User: A cysteine sits in a strand of my target, in a site flanked by helices and several arginines. The protein is a response regulator receiver domain-containing protein from Breoghania. How does my 80-residue minibinder meet it?

Target: MLPKSREAMYQNRVMVVDDDEDDIYLMKKALARLQESARVNLDLTFVLSGSDALGEIDRGLQDNTLPDKIFLDLNMPGVNGLDVLHHCMVQEILDKVDVVVITTASDPDTRRAALASGARSVCVKPNSLQEMSELISRLLDVN

Starting binder: NYEWQLVMVSLYTPTGSFDGLSEEEIKEIEKAIEENLKKSEEEIKNVPLDDEFKFFEFKFEVGGRTFTLFVYWFPVPKKQ

Co-folded model of the target and the binder:
């Protein structure tokens, strides 16, 4: 269950970065379910590549429309998730933007690097709608 | 039968910011995370399995800042 509305209002913009369309679909379903059950309206942006994520972050920085939270997959071709996270760190926006990495449990060195580079959390990527819904509920509840 | 799976790791600072950390300090943070994750792996072996999250809290200092690491474990069915 999401926290009281005051805290939810500060977490209105959510960007999801993942090149896997099936994972994007799961995330869309889980976020829609959460918006209905918790009676919140989130401003959702779905981005299918790391390079597009960099562009969206740069635009948000210039336009003062940065997301409040980024759900970030690490395993993307070309510009990967660590590249996106590093960009956030260099731009010094990690105090404004919570970056939550969602990745496989089989990449412990990368998980450690992400946390040391300022990711708020690193989570095991779920394989089902029920697990994804539970993960998202916990992550948004903590805020 | 069930087994513990690491499902989430979270890292916090007093200010919630990594501004001003040097490359050397970042490397020290990585090392501290590794050491505490290994400790969590040993400690979870002694926790009886049930159907609830378990988590561990570890604190460490780098460059005069205190960090708190949360490591979350969840029981999942063993594969056959």
């Amino acid at each position: 269950m999401l926290p009281k509305s005051r805290e939810a209002m500060y977490q209105n913009r959510v960007m999801v970065v993942d090149d896997d369309e099936d994972d994007i679909y799961l995330m869309k379903k889980a976020l829609a379910r959460l918006q209905e059950s918790a009676r919140v309206n989130l401003d959702l942006t779905f981005v299918l590549s790391g390079s597009d994520a960099l562009g969206e972050i740069d635009r948000g920085l210039q336009d003062n429309t940065l997301p409040d939270k980024i759900f970030l997959d690490l395993n993307m071709p070309g510009v990967n998730g660590l590249d996106v996270l590093h960009h956030c760190m260099v731009q010094e926006i990690l105090d404004k933007v919570d970056v939550v990495v969602i990745t496989t449990a089989s990449d412990p060195d990368t998980r450690r690097a992400a946390l040391a580079s300022g990711a708020r959390s690193v989570c095991v990527k779920p394989n089902s709608l029920q697990e994804m819904s539970e993960l998202i509920s916990r992550l948004l509840d903590v805020n | 039968n069930y087994e513990w799976q690491l499902v989430m790791v979270s890292l916090y600072t007093p200010t919630g910011s990594f501004d001003g950390l040097s490359e050397e300090e970042i490397k020290e943070i990585e090392k501290a995370i590794e050491e505490n994750l290994k400790k969590s792996e040993e400690e979870i072996k002694n926790v009886p399995l049930d159907d609830e999250f378990k988590f561990f809290e570890f604190k460490f200092e780098v460059g005069g800042r205190t960090f708190t690491l949360f490591v979350y474990w969840f029981p999942v069915p063993k594969k056959q």

Reply: Every structure and outcome here is a model's prediction, with nothing measured in a lab. The binder's first strand pairs with the target strand carrying that cysteine, C123. Binder V7, V9 and L11 form backbone hydrogen bonds with target V124, V122 and R120, while binder M8 rests against C123. The binder's first helix covers target R112, L115 and A116. Each candidate is compared with the parent, the best design so far.

User: What about I to K at position 26 and L to I at position 37, both in the binder's first helix?

Reply: The pair is computed to be favorable, and this candidate becomes the parent. Before and after, position 26 only grazes target M89 and A116, and position 37 grazes target R111. The contacts don't explain the gain, and neither mutation can be credited alone.

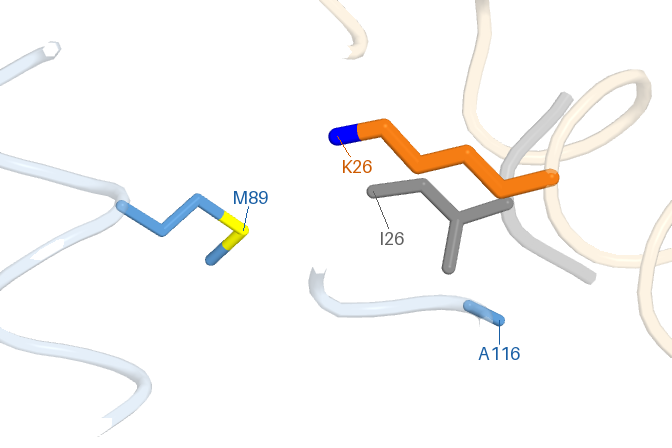
I to K at position 26, with the old side chain gray, the new one orange, and target M89 and A116 blue. Here and below, any dashes link polar atoms that lie close in one sampled model; the text counts only contacts that most of the models share.

User: And Y to W at position 12, in the first strand?

Reply: It is computed to be neutral, so the parent keeps Y12. Either ring lies against target R120, which suggests that both offer the arginine a suitable flat surface.

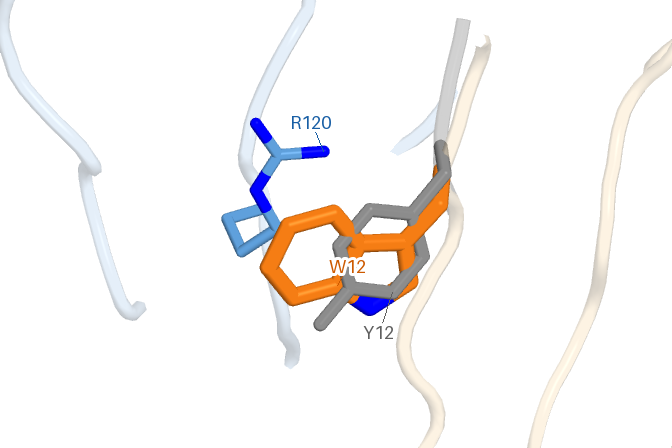
Y to W at position 12, beside target R120.

User: What does M to K at position 8, in the same strand, do?

Reply: This candidate is expected to be a weaker binder, and M8 stays. The methionine nestles against target S121, C123 and L139. With lysine, the binder adopts a different pose, where K8 touches target L82 and hydrogen bonds to target T110. The original, largely nonpolar patch probably accommodates a charge poorly.

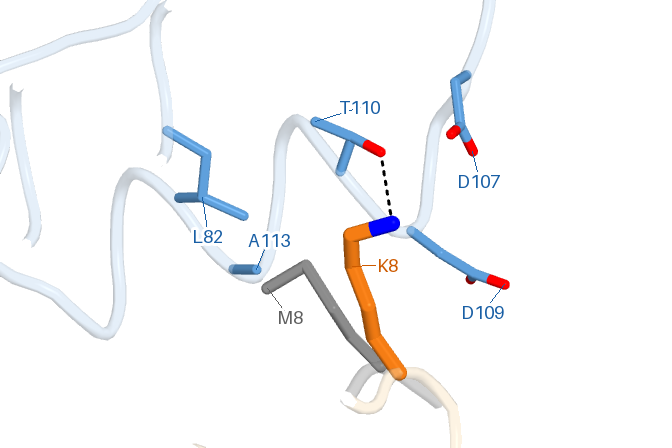
M to K at position 8, with the old binder laid onto the new pose near target L82 and T110.

User: How about E to D at position 30, in the first helix?

Reply: Predicted binding is about the same, and E30 remains. The shorter acid keeps its contact with target R112 but loses A116. Elsewhere, binder L11 leaves target L115, binder M8 gains target L135, and binder F53 trades target R138 for E134 and L135. An acid of either length seems acceptable beside R112.

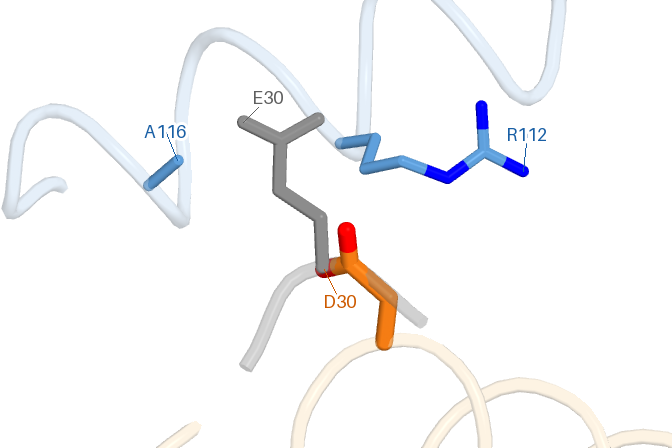
E to D at position 30, with target R112 and A116.

User: Suppose I combine L to W at position 11, in the first strand, with F to M at loop position 18?

Reply: The combination is computed to be neutral and is not carried forward. W11 keeps the backbone pairing with target R120, but gives up target L115 to lean on R120 and hydrogen bond to the backbone of A119. Position 18 loses its contact with target A116. Neighboring contacts shift too, so gains and losses may cancel.

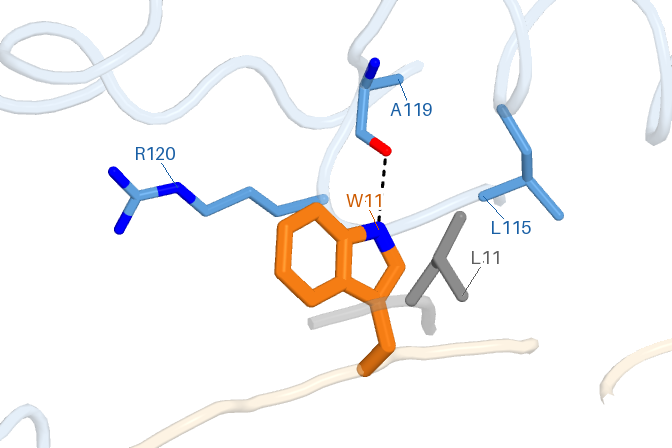
L to W at position 11, with target L115, A119 and R120.

User: What happens with F to P at position 53, in a loop?

Reply: A stronger binder is expected, and P53 joins the parent. Both residues sit against target R138, so the contacts offer no clear reason. Proline restricts the backbone and might steady this loop, but that is an inference.

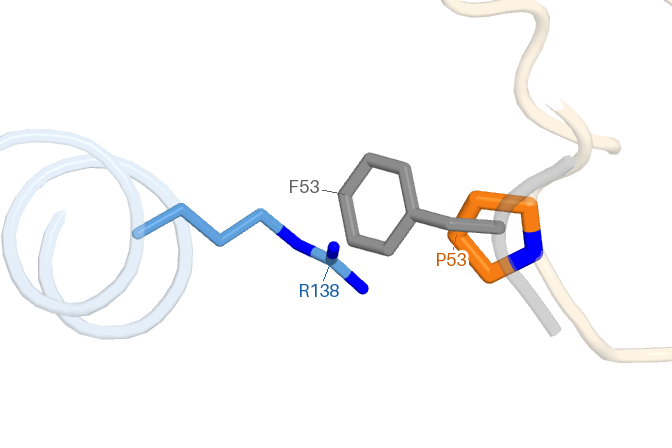
F to P at position 53, beside target R138.

User: What about L to V at position 6 with M to R at position 8, both in the first strand?

Reply: They are computed to be strongly unfavorable, and the parent stands. Its L6 brushes target R111 and V124, and its M8 meets target S121, C123 and L139, whereas the candidate cannot be placed reliably on the target. As with lysine, a charge at position 8 is a plausible cause, though the valine may contribute.

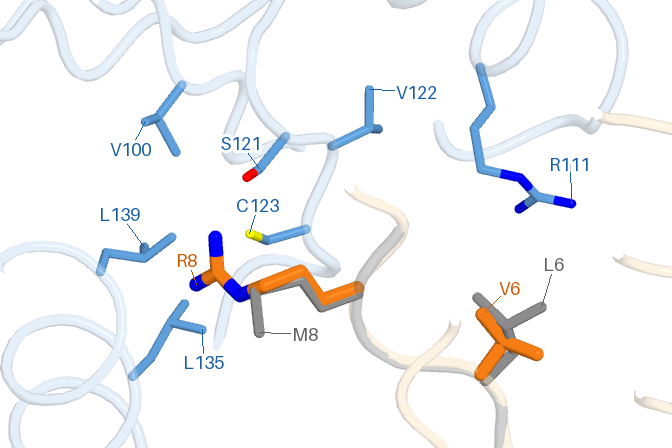
M to R at position 8 and L to V at position 6, laid onto the earlier design's pose near target R111, S121, C123 and L139.

User: And L to Y at position 6 with V to Y at neighboring position 7?

Reply: This is expected to be a much weaker binder, so neither is kept. The pose changes: Y6 hydrogen bonds to target D109, while position 7 loses its backbone bond to target V124 and finds no lasting partner. Two bulky rings may be incompatible with the original strand pairing.

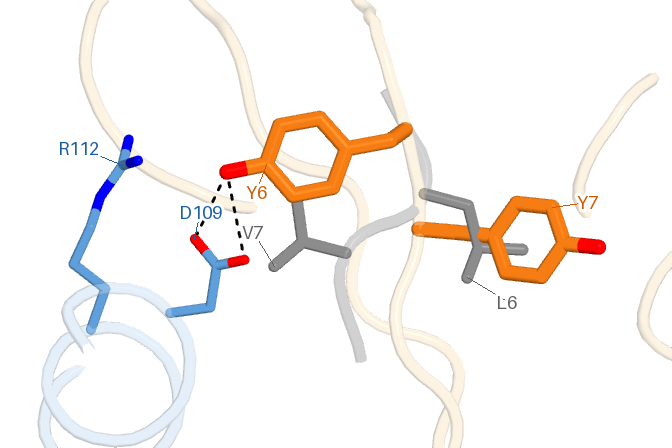
L to Y at position 6 and V to Y at position 7, with the old binder laid onto the new pose near target D109 and R112.

User: How does L to W at position 6 fare with G to K at loop position 16?

Reply: The pair is computed to be strongly unfavorable and is dropped. W6 lies more fully against target R111 and V124 than leucine does, and K16 presses against target D95, which glycine only skims. These closer contacts don't account for the loss.

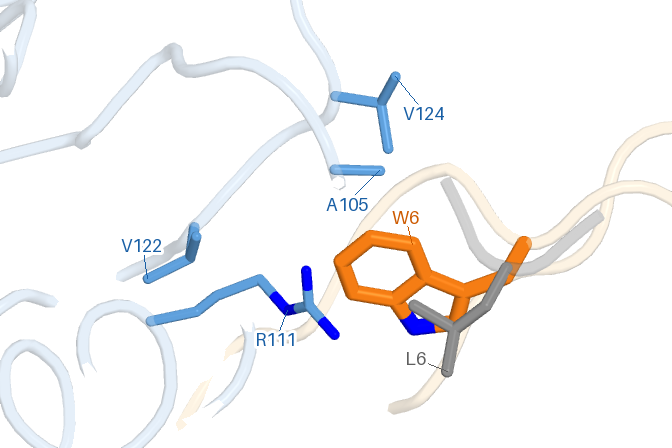
L to W at position 6, with target R111 and V124.

User: What if G to K at position 16 comes with S to I at position 10, in the first strand?

Reply: A much weaker binder is expected, leaving the parent unchanged. I10 touches target S121 but cannot make serine's side-chain hydrogen bond, and binder I33 loses target R112. K16 forms a salt bridge with target D98, yet also approaches the positive target R120. Both candidates with K16 fare badly, hinting that the loop needs glycine's flexibility, but neither isolates that mutation.

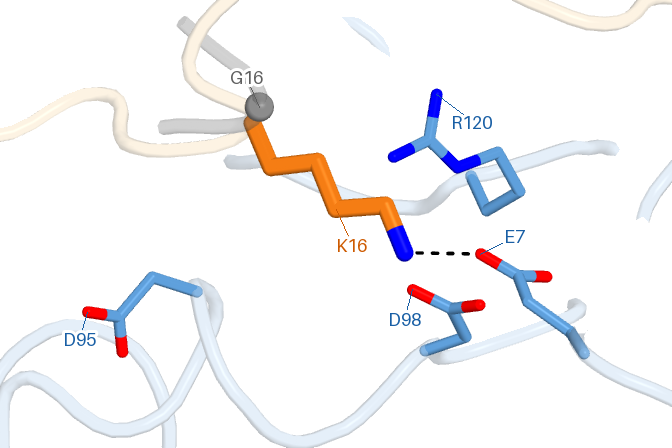
G to K at position 16, with target D95, D98 and R120.

User: What about T to Y at position 68 and V to K at position 76, in the third strand?

Reply: Together they are computed to be favorable, and both enter the parent. Position 68 has no persistent target contact as either residue. V76 has none either, but K76 reaches target E131 to form a salt bridge. That charge pairing is a likely explanation, although an indirect effect of Y68 cannot be excluded.

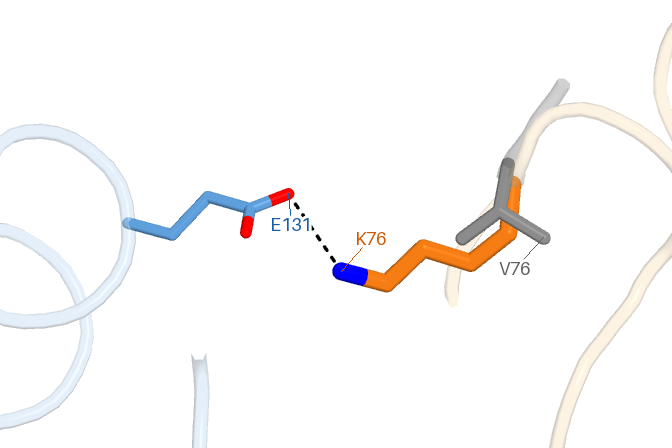
V to K at position 76, beside target E131.

User: And F to R at loop position 18 with I to M at helix position 37?

Reply: The computed effect is neutral, so neither is adopted. R18 keeps the contact with target G118 and adds hydrogen bonds to the target backbone at L115, G118 and A119. Position 37 still just brushes target R111. The new bonds may only repay the cost of taking arginine out of water.

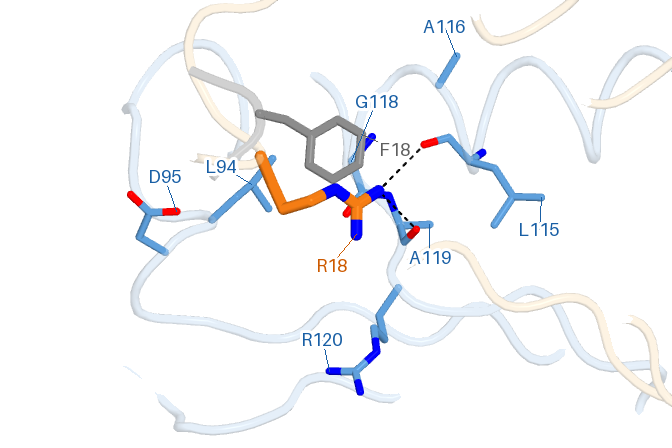
F to R at position 18, with target L115, G118 and A119.

User: How about D to G at loop position 19 with F to M at position 55, in the second strand?

Reply: Expected binding is about the same, and the parent stays. Glycine removes an acid from beside the negative target E92 and D95, but also gives up the direct contact with E92, so the effects may offset. Position 55 has no stable target contact either way, while binder F74 gains one with target R138.

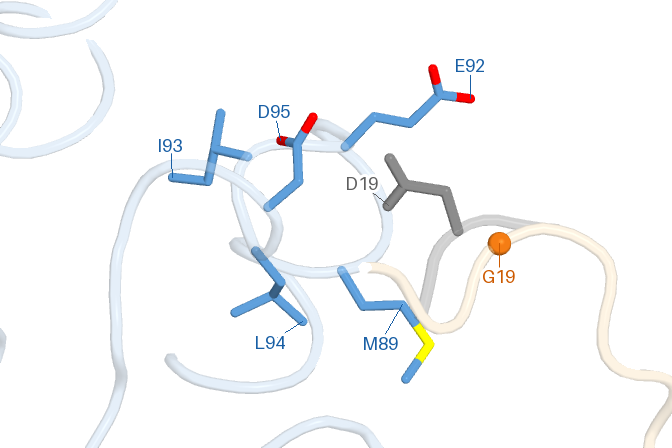
D to G at position 19, with target E92 and D95.

User: What does K to Y at position 26, in the first helix, do?

Reply: It is computed to be strongly unfavorable, so K26 is retained. In this parent the lysine rests on target M89, and so does the tyrosine, which leaves the drop unexplained. A rigid ring may fit here less easily than a flexible chain.

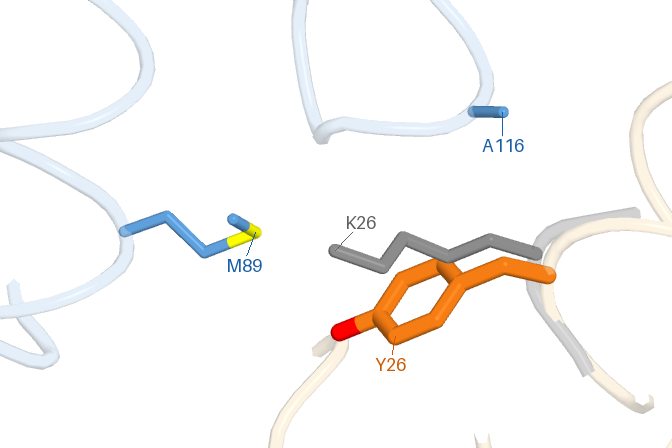
K to Y at position 26, with target M89 and A116.

User: And L to F at strand position 11 with I to F at helix position 33?

Reply: This candidate is expected to be a much weaker binder and is set aside. Both positions still touch target L115, and F11 keeps its backbone pairing while leaning on target R120. However, position 33 loses target R112, binder Y12 loses R120, and binder L6 loses target R111. Two rings around L115 may crowd the interface, though their effects cannot be separated.

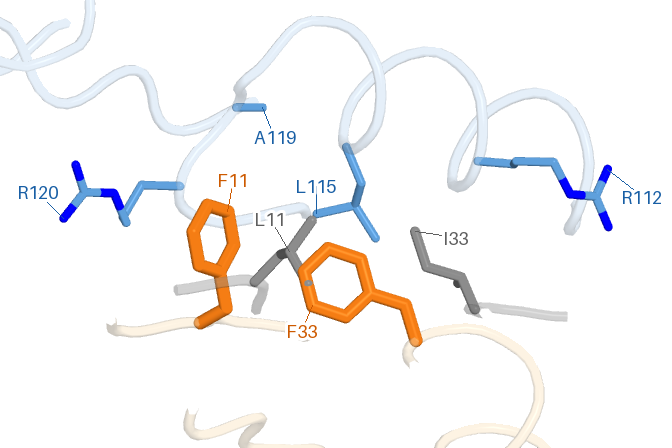
L to F at position 11 and I to F at position 33, with target R112, L115 and R120.

User: What about P to E at loop position 53?

Reply: It is computed to be neutral, and P53 stays. Proline only skims target R138 in this parent, while glutamate forms a salt bridge with it. That attraction may roughly replace whatever proline contributes to the loop's shape.

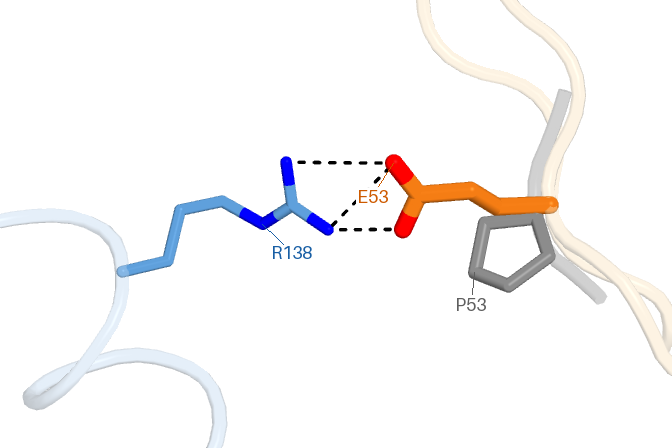
P to E at position 53, beside target R138.

User: And D to G at loop position 19 by itself?

Reply: No real change in binding is predicted, so D19 remains. Again the contact with target E92 disappears, along with the like-charge proximity to E92 and D95. Relieving that apparent repulsion with glycine brings no net benefit.

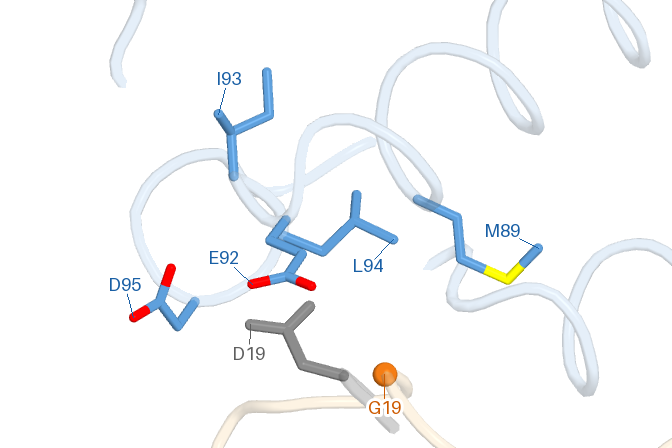
D to G at position 19, near target M89, E92 and D95.

User: Which design is best overall?

Reply: The current parent, which is expected to be a much stronger binder than the start and has a confidently predicted interface. It carries the new residues K26, I37, P53, Y68 and K76.

Final binder: NYEWQLVMVSLYTPTGSFDGLSEEEKKEIEKAIEENIKKSEEEIKNVPLDDEPKFFEFKFEVGGRTFYLFVYWFPKPKKQ

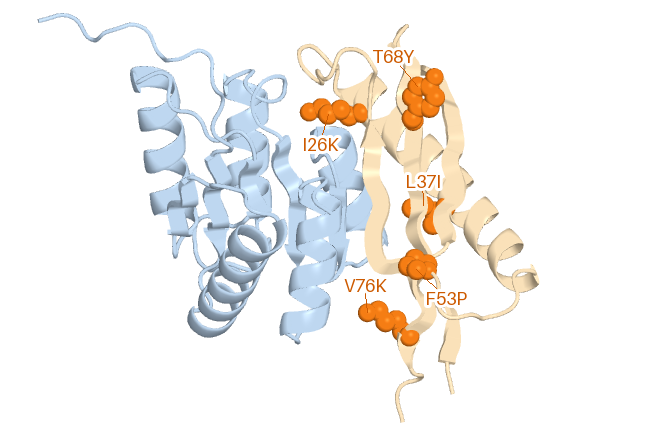
The whole final complex, with the target pale blue, the binder pale orange, and side chains that differ from the start as orange spheres.

User: So what does this target want from a binder?

Reply: The predictions favor a strand whose positions 7, 9 and 11 pair with the target backbone from V124 to R120. Along it, they favor nonpolar M8 against target C123, a small hydrogen-bonding S10 beside target S121, and an aromatic residue at position 12 against target R120. Aliphatic binder V9, L11, I29 and I33 cover target L115 and A116, while acids at binder positions 30 and 34 meet target R112.

At the edges, the favored binder has K26 near target M89, proline or glutamate at position 53 near target R138, and K76 opposite target E131, though that lysine's benefit is seen only together with Y68.

The predictions argue against a positive charge at binder position 8 and tyrosine at 26. From paired mutations only, they also caution against rings at both 6 and 7 or both 11 and 33, and against lysine in place of G16. An added hydrogen bond or salt bridge does not by itself ensure stronger predicted binding.